# Nanobody substitutions against the host cell division inhibitor Icd-like protein

Target, the Icd-like protein from Enterobacteriaceae (possibly a single domain of it): MYKTNSIWEQRKPGVNQKSFLVVGYAVNKRGLTKHAETTVTAADQKEAITRAAADLRWQGLTYFKALKVFEV

Starting nanobody, numbered sequentially along the chain: EVQLVESGGGVVQPGGSLRLSCAASGFSISRHVLYWYRQAAGIERELIASITRSGFTKYVDSVKGRFTISRDNSENTMYLQMNSLRAEDTGLYYCAAIEVPEDGLSLTIYWGQGTLVTVSS

Predicted complex (target, then binder):
């Protein structure tokens, strides 16, 4: 199975997982602060923020600061 | 006045393809993260695909490689190309648009009414 993008959690059928849109700002490769958002799956808002930071780092955005978390 | 309208659902055989459209009126989708959901009988509504304002896409594992979400801001429409359809893809498909305001203080969600996809022999 080939994967290039993902927010899925394929191996967690027994965990109560929800989808969250996490919005905030991060720093791009040029050192500029930019608005950033991503949608992740997580059990709660705390986990959603942690996963969003990791996801945005994969996209090249670092030092993510979350402003809002919305269940979607 | 604000509307999302899905279209393109229908009956198709396993292995077939459908292209769903979600047309917005009363607002511009340019400021929105866009989503497709589906709901089969007896099951909770499932988020299956998302596309950010910059065009970054994500999919649930069960549709990855078969479905493609896209957006055309100039036509104020997003799409879901569904290939290699299976019986388990049968359900009501909804689009949603979530406005991400510049200040980040509020979130407005717009929902479509759904279009039915039936995959059967």
């Amino acid at each position: 199975m080939y994967k290039t993008n993902s927010i899925w959690e394929q191996r967690k059928p027994g965990v109560n997982q929800k989808s969250f849109l996490v919005v905030g700002y991060a720093v791009n490769k040029r050192g500029l602060t930019k608005h950033a958002e991503t949608t992740v799956t997580a059990a709660d808002q705390k986990e959603a923020i942690t996963r969003a930071a990791a996801d945005l780092r994969w996209q090249g955005l670092t030092y993510f600061k979350a402003l809002k978390v919305f269940e979607v | 006045e604000v509307q999302l309208v899905e279209s393109g659902g229908g009956v198709v055989q396993p292995g077939g393809s459908l292209r769903l459209s979600c047309a917005a009126s009363g607002f511009s989708i340019s400021r929105h993260v866009l989503y497709w959901y589906r709901q089969a009988a007896g099951i909770e509504r499932e988020l299956i695909a998302s596309i950010t304002r910059s065009g970054f896409t994500k999919y649930v594992d069960s549709v990855k490689g078969r479905f493609t979400i896209s957006r055309d801001n100039s036509e104020n429409t997003m799409y879901l190309q569904m290939n290699s359809l299976r019986a388990e893809d049968t359900g009501l498909y909804y689009c949603a648009a979530i406005e991400v305001p510049e200040d980040g203080l509020s979130l407005t969600i717009y929902w479509g009414q759904g279009t039915l996809v039936t995959v059967s022999s």

All structures and binding effects here are model predictions, so experiments might show something different.

## Round 1: F56Y + E102D

With F56Y + E102D, the predicted association with the target seemed to hold. In the binder's CDR2, Y56 rested against target Q59 as F56 had, and its added hydroxyl found no hydrogen-bond partner. In CDR3, residue 102 only grazed target H35 with either acidic side chain. The starting design remained the reference, the best design so far.

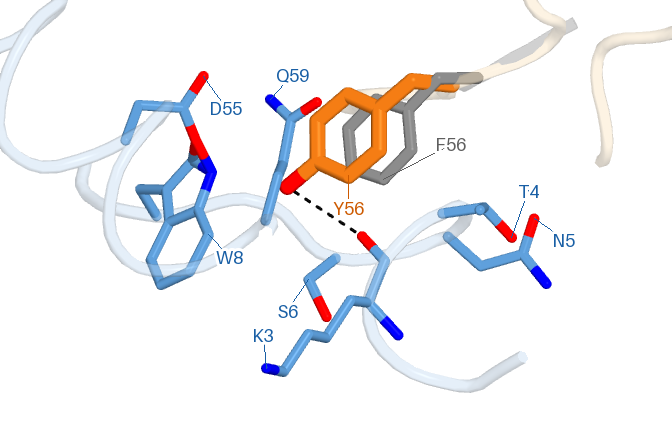
F56Y, with the old side chain in gray, the new one in orange and target residues including N5, D55 and Q59 in blue. Throughout, dashed lines are the polar contacts of just the one model drawn; the text goes by what most predictions agree on, which may be fewer bonds.

## Round 2: V33A + K58R

All told, the V33A + K58R variant was predicted to bind more weakly. Binder V33, in CDR1, had packed against target E37. In CDR2, K58 had touched target I7, hydrogen-bonded to T38 and the T39 backbone, and formed a salt bridge with D55. The variant could not be placed reliably and was dropped. Alanine may have offered too little surface, or arginine may have fitted poorly despite keeping the charge.

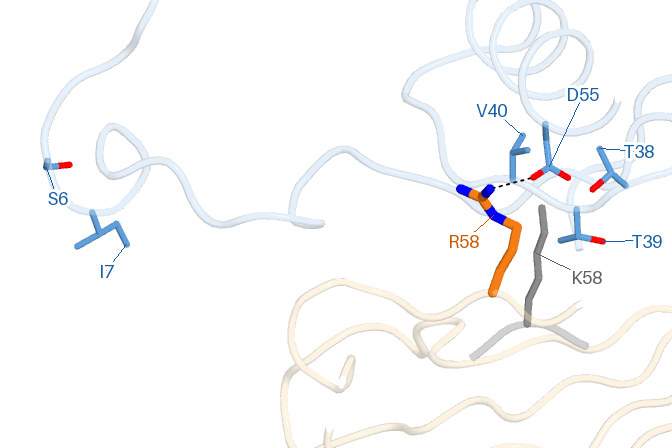
K58R beside target I7, T38, T39 and D55.

## Round 3: V100Y + L107I

Taken as a pair, V100Y + L107I appeared binding-neutral in the prediction. In the binder's CDR3, Y100 kept valine's contact with target V23, reached L21 and F70, and hydrogen-bonded to E37. Binder I107 lay against target F70, as leucine had. The extra contacts brought no evident benefit, and the reference was unchanged.

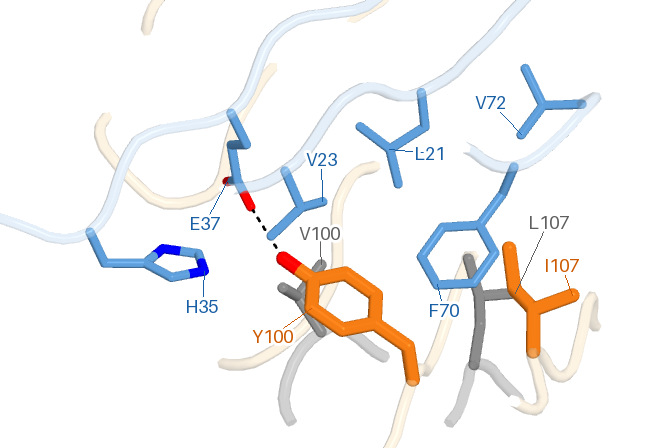
V100Y + L107I with target L21, V23, E37 and F70.

## Round 4: V33K + K58L

Built from the reference, V33K + K58L was the weaker binder in the prediction. It had no dependable binding pose and was discarded. Leucine cannot reproduce the salt bridge from binder K58 to target D55, and any attraction between the new K33 and target E37 apparently did not compensate. Either substitution could have been responsible.

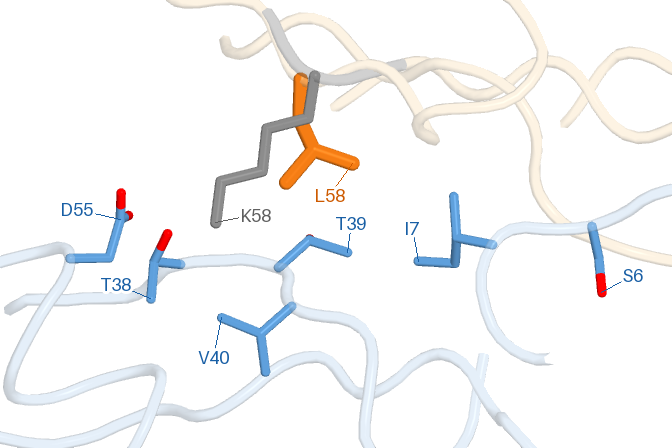
K58L near target T38, T39 and D55.

## Round 5: I98V + L105F

With I98V + L105F, the modelled association seemed to improve. Both sit in the binder's CDR3. The shorter V98 gave up isoleucine's contact with target V72 and only brushed L21, while residue 105 remained at the fringe of target K68. These contacts did not explain the gain. The variant became the reference, carrying both substitutions forward.

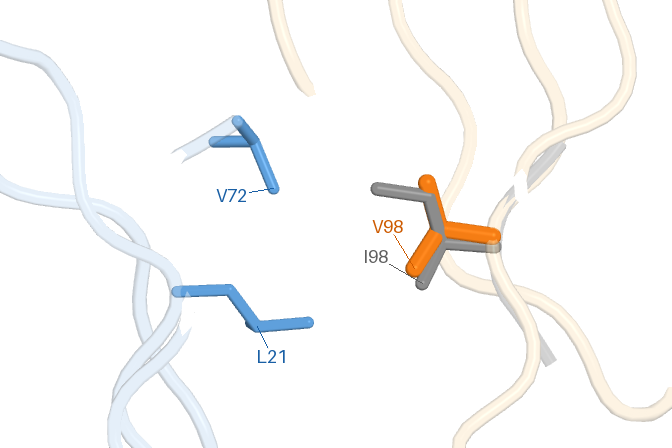
I98V with target L21 and V72.

## Round 6: S28T + V33T + T108I

Overall, S28T + V33T + T108I was computed to bind more weakly and was not kept. Binder positions 28 (CDR1) and 108 (CDR3) had no stable target contact before or after. T33 replaced valine's packing against target E37 with a hydrogen bond, while binder T52 lost its packing and R53 its backbone hydrogen bond to that glutamate. A polar group at 33 may have disturbed this cluster.

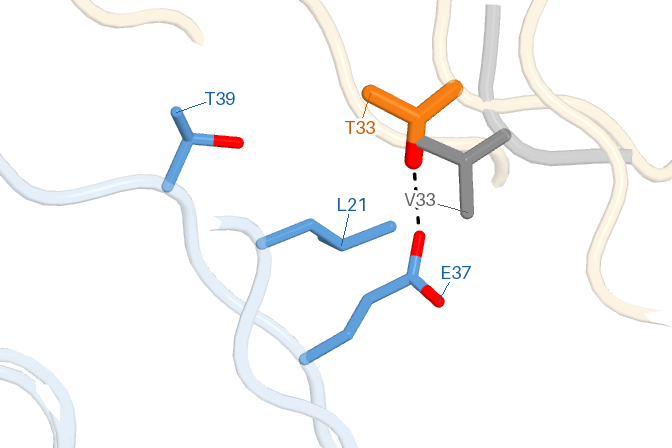
V33T beside target L21, E37 and T39.

## Round 7: D103E + I109R

Taken together, D103E + I109R appeared to disfavor predicted binding strongly. Neither CDR3 residue had made a lasting contact with the target, and the variant had no trustworthy pose, so the contacts left the loss unexplained. The reference stood.

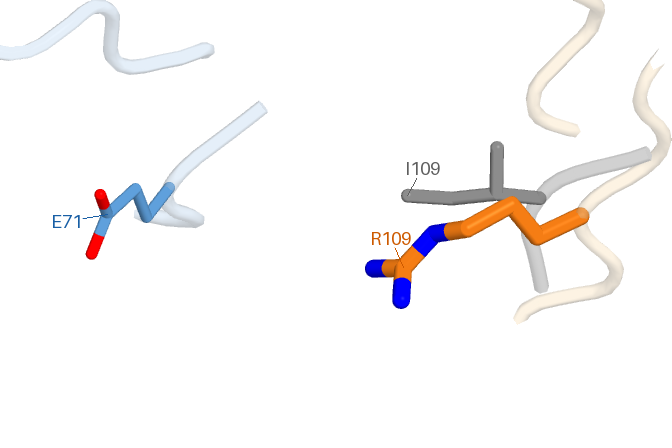
I109R near target E71, with the variant laid onto the earlier design's pose.

## Round 8: G104L + L107H

The G104L + L107H variant was predicted to bind neither more strongly nor more weakly than the reference from which it was built. In CDR3, L104 preserved glycine's backbone hydrogen bond to target K68 and added packing against L67 and K68. Binder H107 took over leucine's contact with target F70. Both positions seemed to tolerate change, but neither substitution was retained.

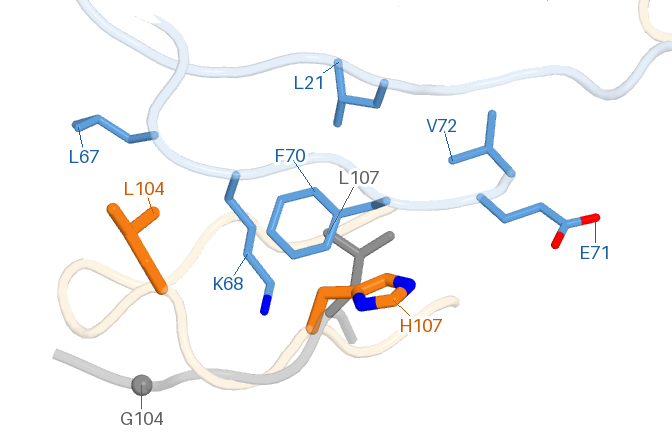
G104L + L107H with target L67, K68 and F70.

## Round 9: R53L + V100N

With R53L + V100N, the predicted association deteriorated sharply. In CDR2, R53 had hydrogen-bonded to target H35 and held E37 through a salt bridge and a backbone hydrogen bond. Binder V100 had leaned on target F70. The variant adopted a different pose, with both new residues against target T50 and N100 hydrogen-bonding to it. Losing the charge pair, the nonpolar contact or both probably undermined the original arrangement. The pair was dropped.

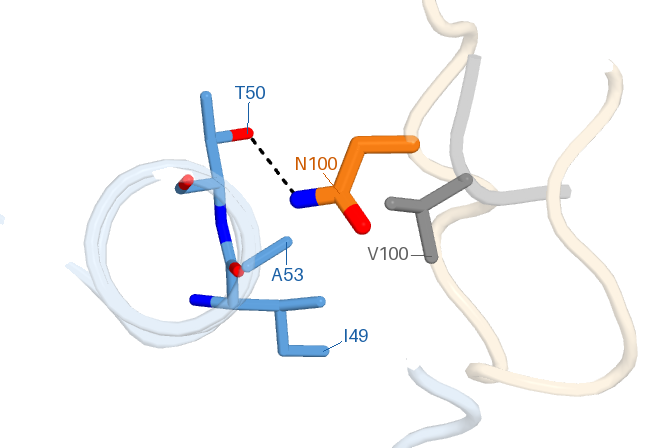
V100N near target I49, T50 and A53, with the old binder laid onto the new pose.

## Round 10: K58S + V98F + G104E

All told, K58S + V98F + G104E was predicted to bind far more weakly. Binder S58 still hydrogen-bonded to the target T39 backbone but lacked the salt bridge to D55. Binder F98 reached target V72, and E104 lost glycine's backbone bond to target K68. The pose shifted, adding packing against target S19, T39 and K68 that apparently could not make up for the missing polar bonds. The reference was unchanged.

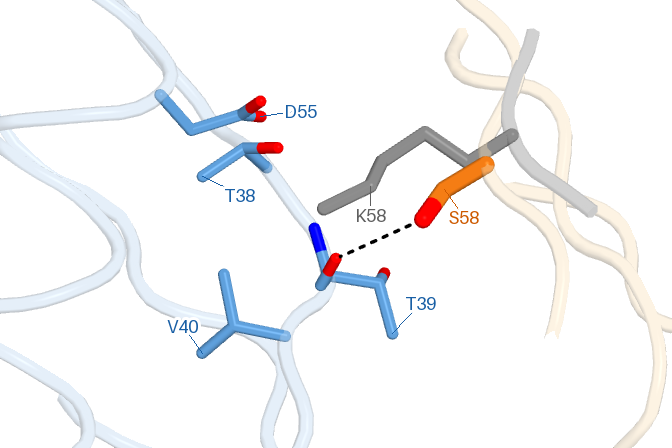
K58S with target T38, T39, V40 and D55.

## Round 11: V33A + E99R

As a pair, V33A + E99R appeared to disfavor binding in the model and was set aside. CDR3 position 99 had no consistent target contact with either charge. Binder A33 scarcely reached target E37, and the T52 packing and R53 backbone bond to that residue disappeared, as in round 6. The backbone bond from binder G104 to target K68 also went. Valine's branched side chain may support its CDR2 neighbors, although the charge reversal could have contributed.

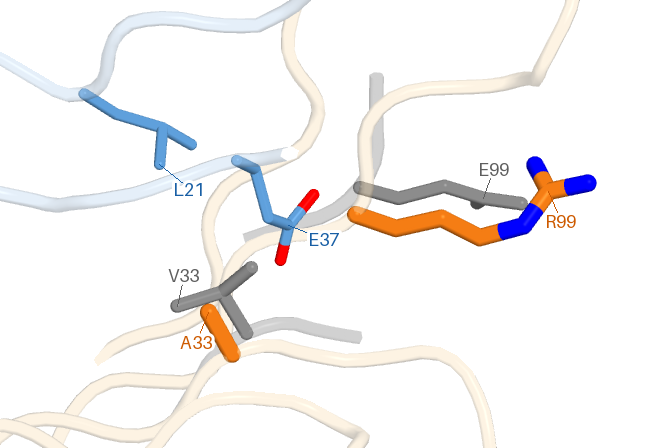
V33A + E99R with target L21 and E37.

## Round 12: K58Q + V98L

Made from the reference, K58Q + V98L was computed to be the weaker binder and was not kept. Binder Q58 packed against target I7 and W8 and hydrogen-bonded to T38 and the T39 backbone, but its neutral amide could not form the salt bridge with D55. Binder L98 restored contact with target V72. The charge at 58 may matter more than extra contacts, or a larger residue at 98 may be unfavorable.

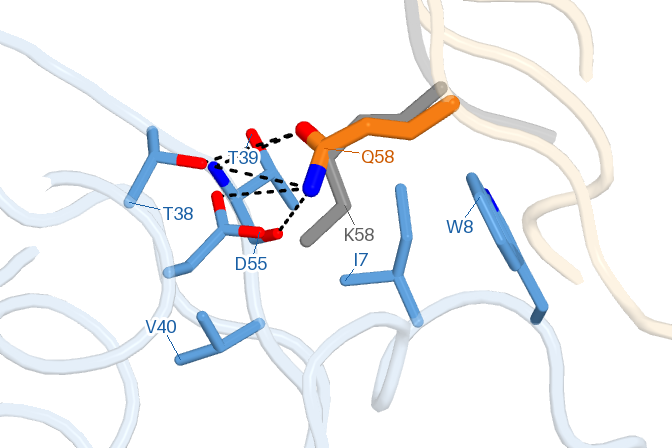
K58Q among target I7, W8, T38, T39 and D55.

## Round 13: S50Y + F56L + K58F

With S50Y + F56L + K58F, the modelled association deteriorated greatly. In the binder's CDR2, S50 had skimmed target T39, F56 had rested on target Q59, and K58 had bonded to target T39 and D55. No reliable pose emerged, and the reference stood. Two new aromatic rings may have crowded this surface while its charge pair was lost.

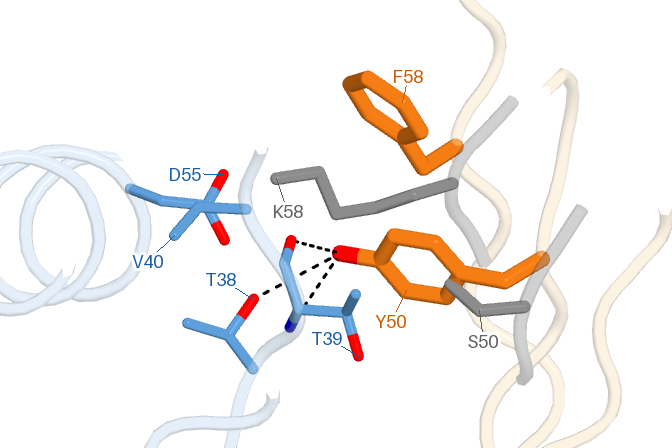
S50Y + K58F near target T38, T39, V40 and D55.

## Round 14: S50G + G104Y

On balance, S50G + G104Y was predicted to bind more strongly. Binder Y104 traded the backbone bond to target K68 for packing against V23, Y25, H35 and L67, plus a hydrogen bond to H35. Tyrosine suits such a patch, which is largely nonpolar but offers a polar partner.

Binder G50 lightly touched target W8, and removing its side chain may have allowed the accompanying shift in pose. Binder R53 now also packed against target E37, and V98 against target L21 and F70. Both substitutions entered the reference, their separate contributions unknown.

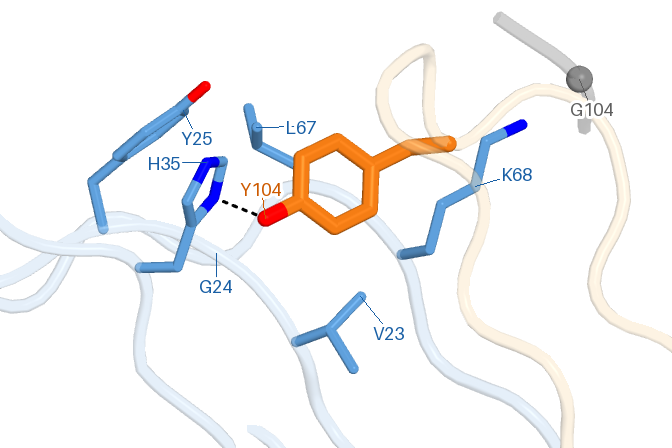
G104Y with target V23, Y25, H35 and L67, with the old binder laid onto the new pose.

## Round 15: I29F + F56Y + I109R

Taken together, I29F + F56Y + I109R appeared to favor predicted binding. CDR1 residue 29 still had no stable target contact. Binder Y56 kept its contact with target Q59 and packed against N5, hydrogen-bonding to that residue's side chain and backbone. Binder R109 retained target F70 and added V72, plausibly through its long aliphatic stem. Elsewhere, binder K58, Y104 and L107 gained contacts with target N5, G24 and V23, respectively.

F56Y and I109R had appeared without benefit in rounds 1 and 7, so their accompanying substitutions or the shifted pose may have mattered. All three joined the reference.

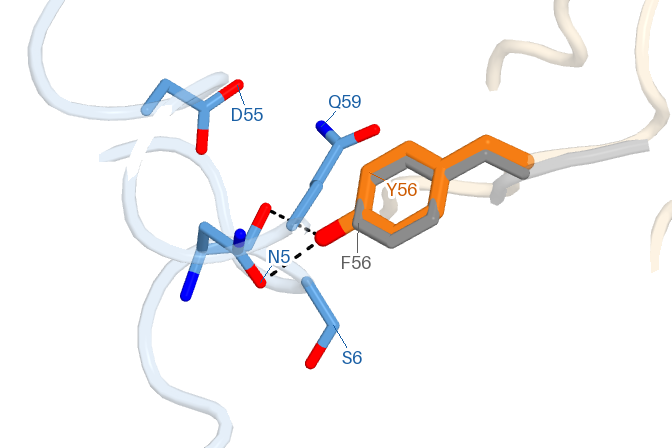
F56Y beside target N5, S6, D55 and Q59.

## Round 16: S28T + V33T + G50S

Built from that reference, S28T + V33T + G50S was predicted to be much the weaker binder and was dropped. Binder residue 28 stayed out of steady contact. T33 exchanged packing against target L21 and E37 for a hydrogen bond to E37, and binder S50 grazed target T39. As the pose shifted, binder L47 left target W8, and R53 lost its packing and backbone bond to target E37. New contacts with target H35 and F70 apparently did not compensate.

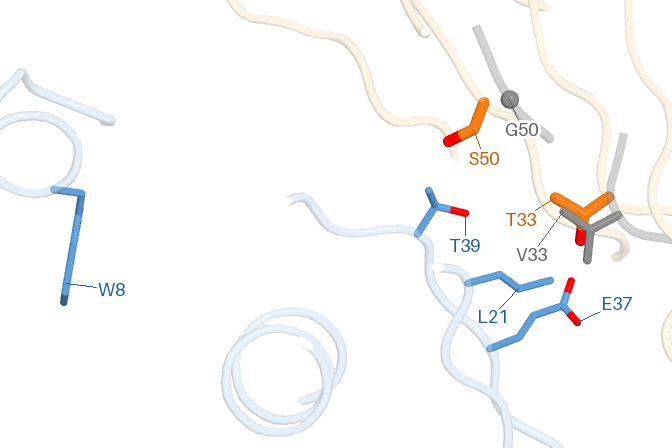
V33T + G50S with target W8, L21, E37 and T39.

## Round 17: V33T + G50S

With V33T + G50S, the predicted association again deteriorated sharply, so the loss did not require S28T. Binder T33 again hydrogen-bonded to target E37, while S50 packed against target W8. The shifted pose added contacts with target F70 and E71, but binder R53 lost its backbone bond to target E37, and Y56 and K58 lost their packing against target N5. Polarity at 33, bulk at 50 or both may have displaced CDR2. The reference was retained.

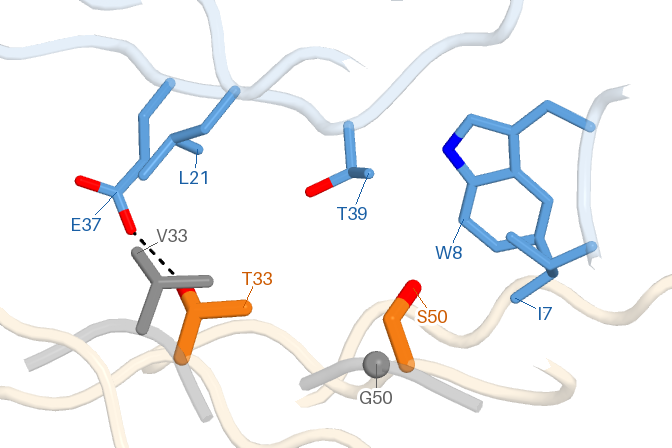
V33T + G50S among target I7, W8, L21, E37 and T39.

## The resulting design

The best design came from round 15 and carried I29F + S50G + F56Y + I98V + G104Y + L105F + I109R. It was predicted to bind far better than the starting nanobody, with moderate confidence in its modelled interface.

Final sequence: EVQLVESGGGVVQPGGSLRLSCAASGFSFSRHVLYWYRQAAGIERELIAGITRSGYTKYVDSVKGRFTISRDNSENTMYLQMNSLRAEDTGLYYCAAVEVPEDYFSLTRYWGQGTLVTVSS

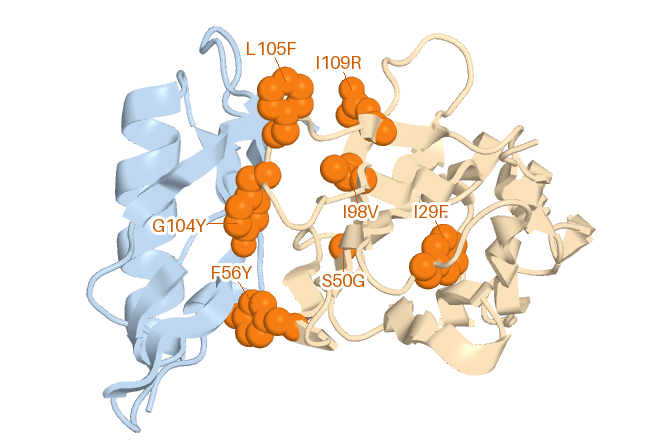
The whole final complex, with the target in pale blue, the binder in pale orange and side chains that differ from the start as orange spheres.

## What this target wants from a binder

The predictions favored positive side chains at binder positions 53 and 58, with arginine paired to target E37 and lysine to target D55. Around them, the best design had a compact, nonpolar V33 against target L21 and E37, glycine at 50, and Y56 hydrogen-bonded to target N5. Binder Y35, Y37 and L47 covered target W8, T39 and V72, and binder E44 paired with target R11, although these positions were never varied.

In CDR3, the predictions favored covering the target's hydrophobic L21, V23, Y25, L67, F70 and V72. The binder did so with small valines at 98 and 100, an aromatic Y104 that could also hydrogen-bond, and the longer side chains of L107 and R109.

The predictions argued against replacing binder V33, R53 or K58, even conservatively at 33 and 58, and against restoring serine at 50. Because substitutions always came in groups, these preferences remain inferences. Added contacts alone were a poor guide to predicted binding, especially when existing contacts with target E37 or D55 were lost.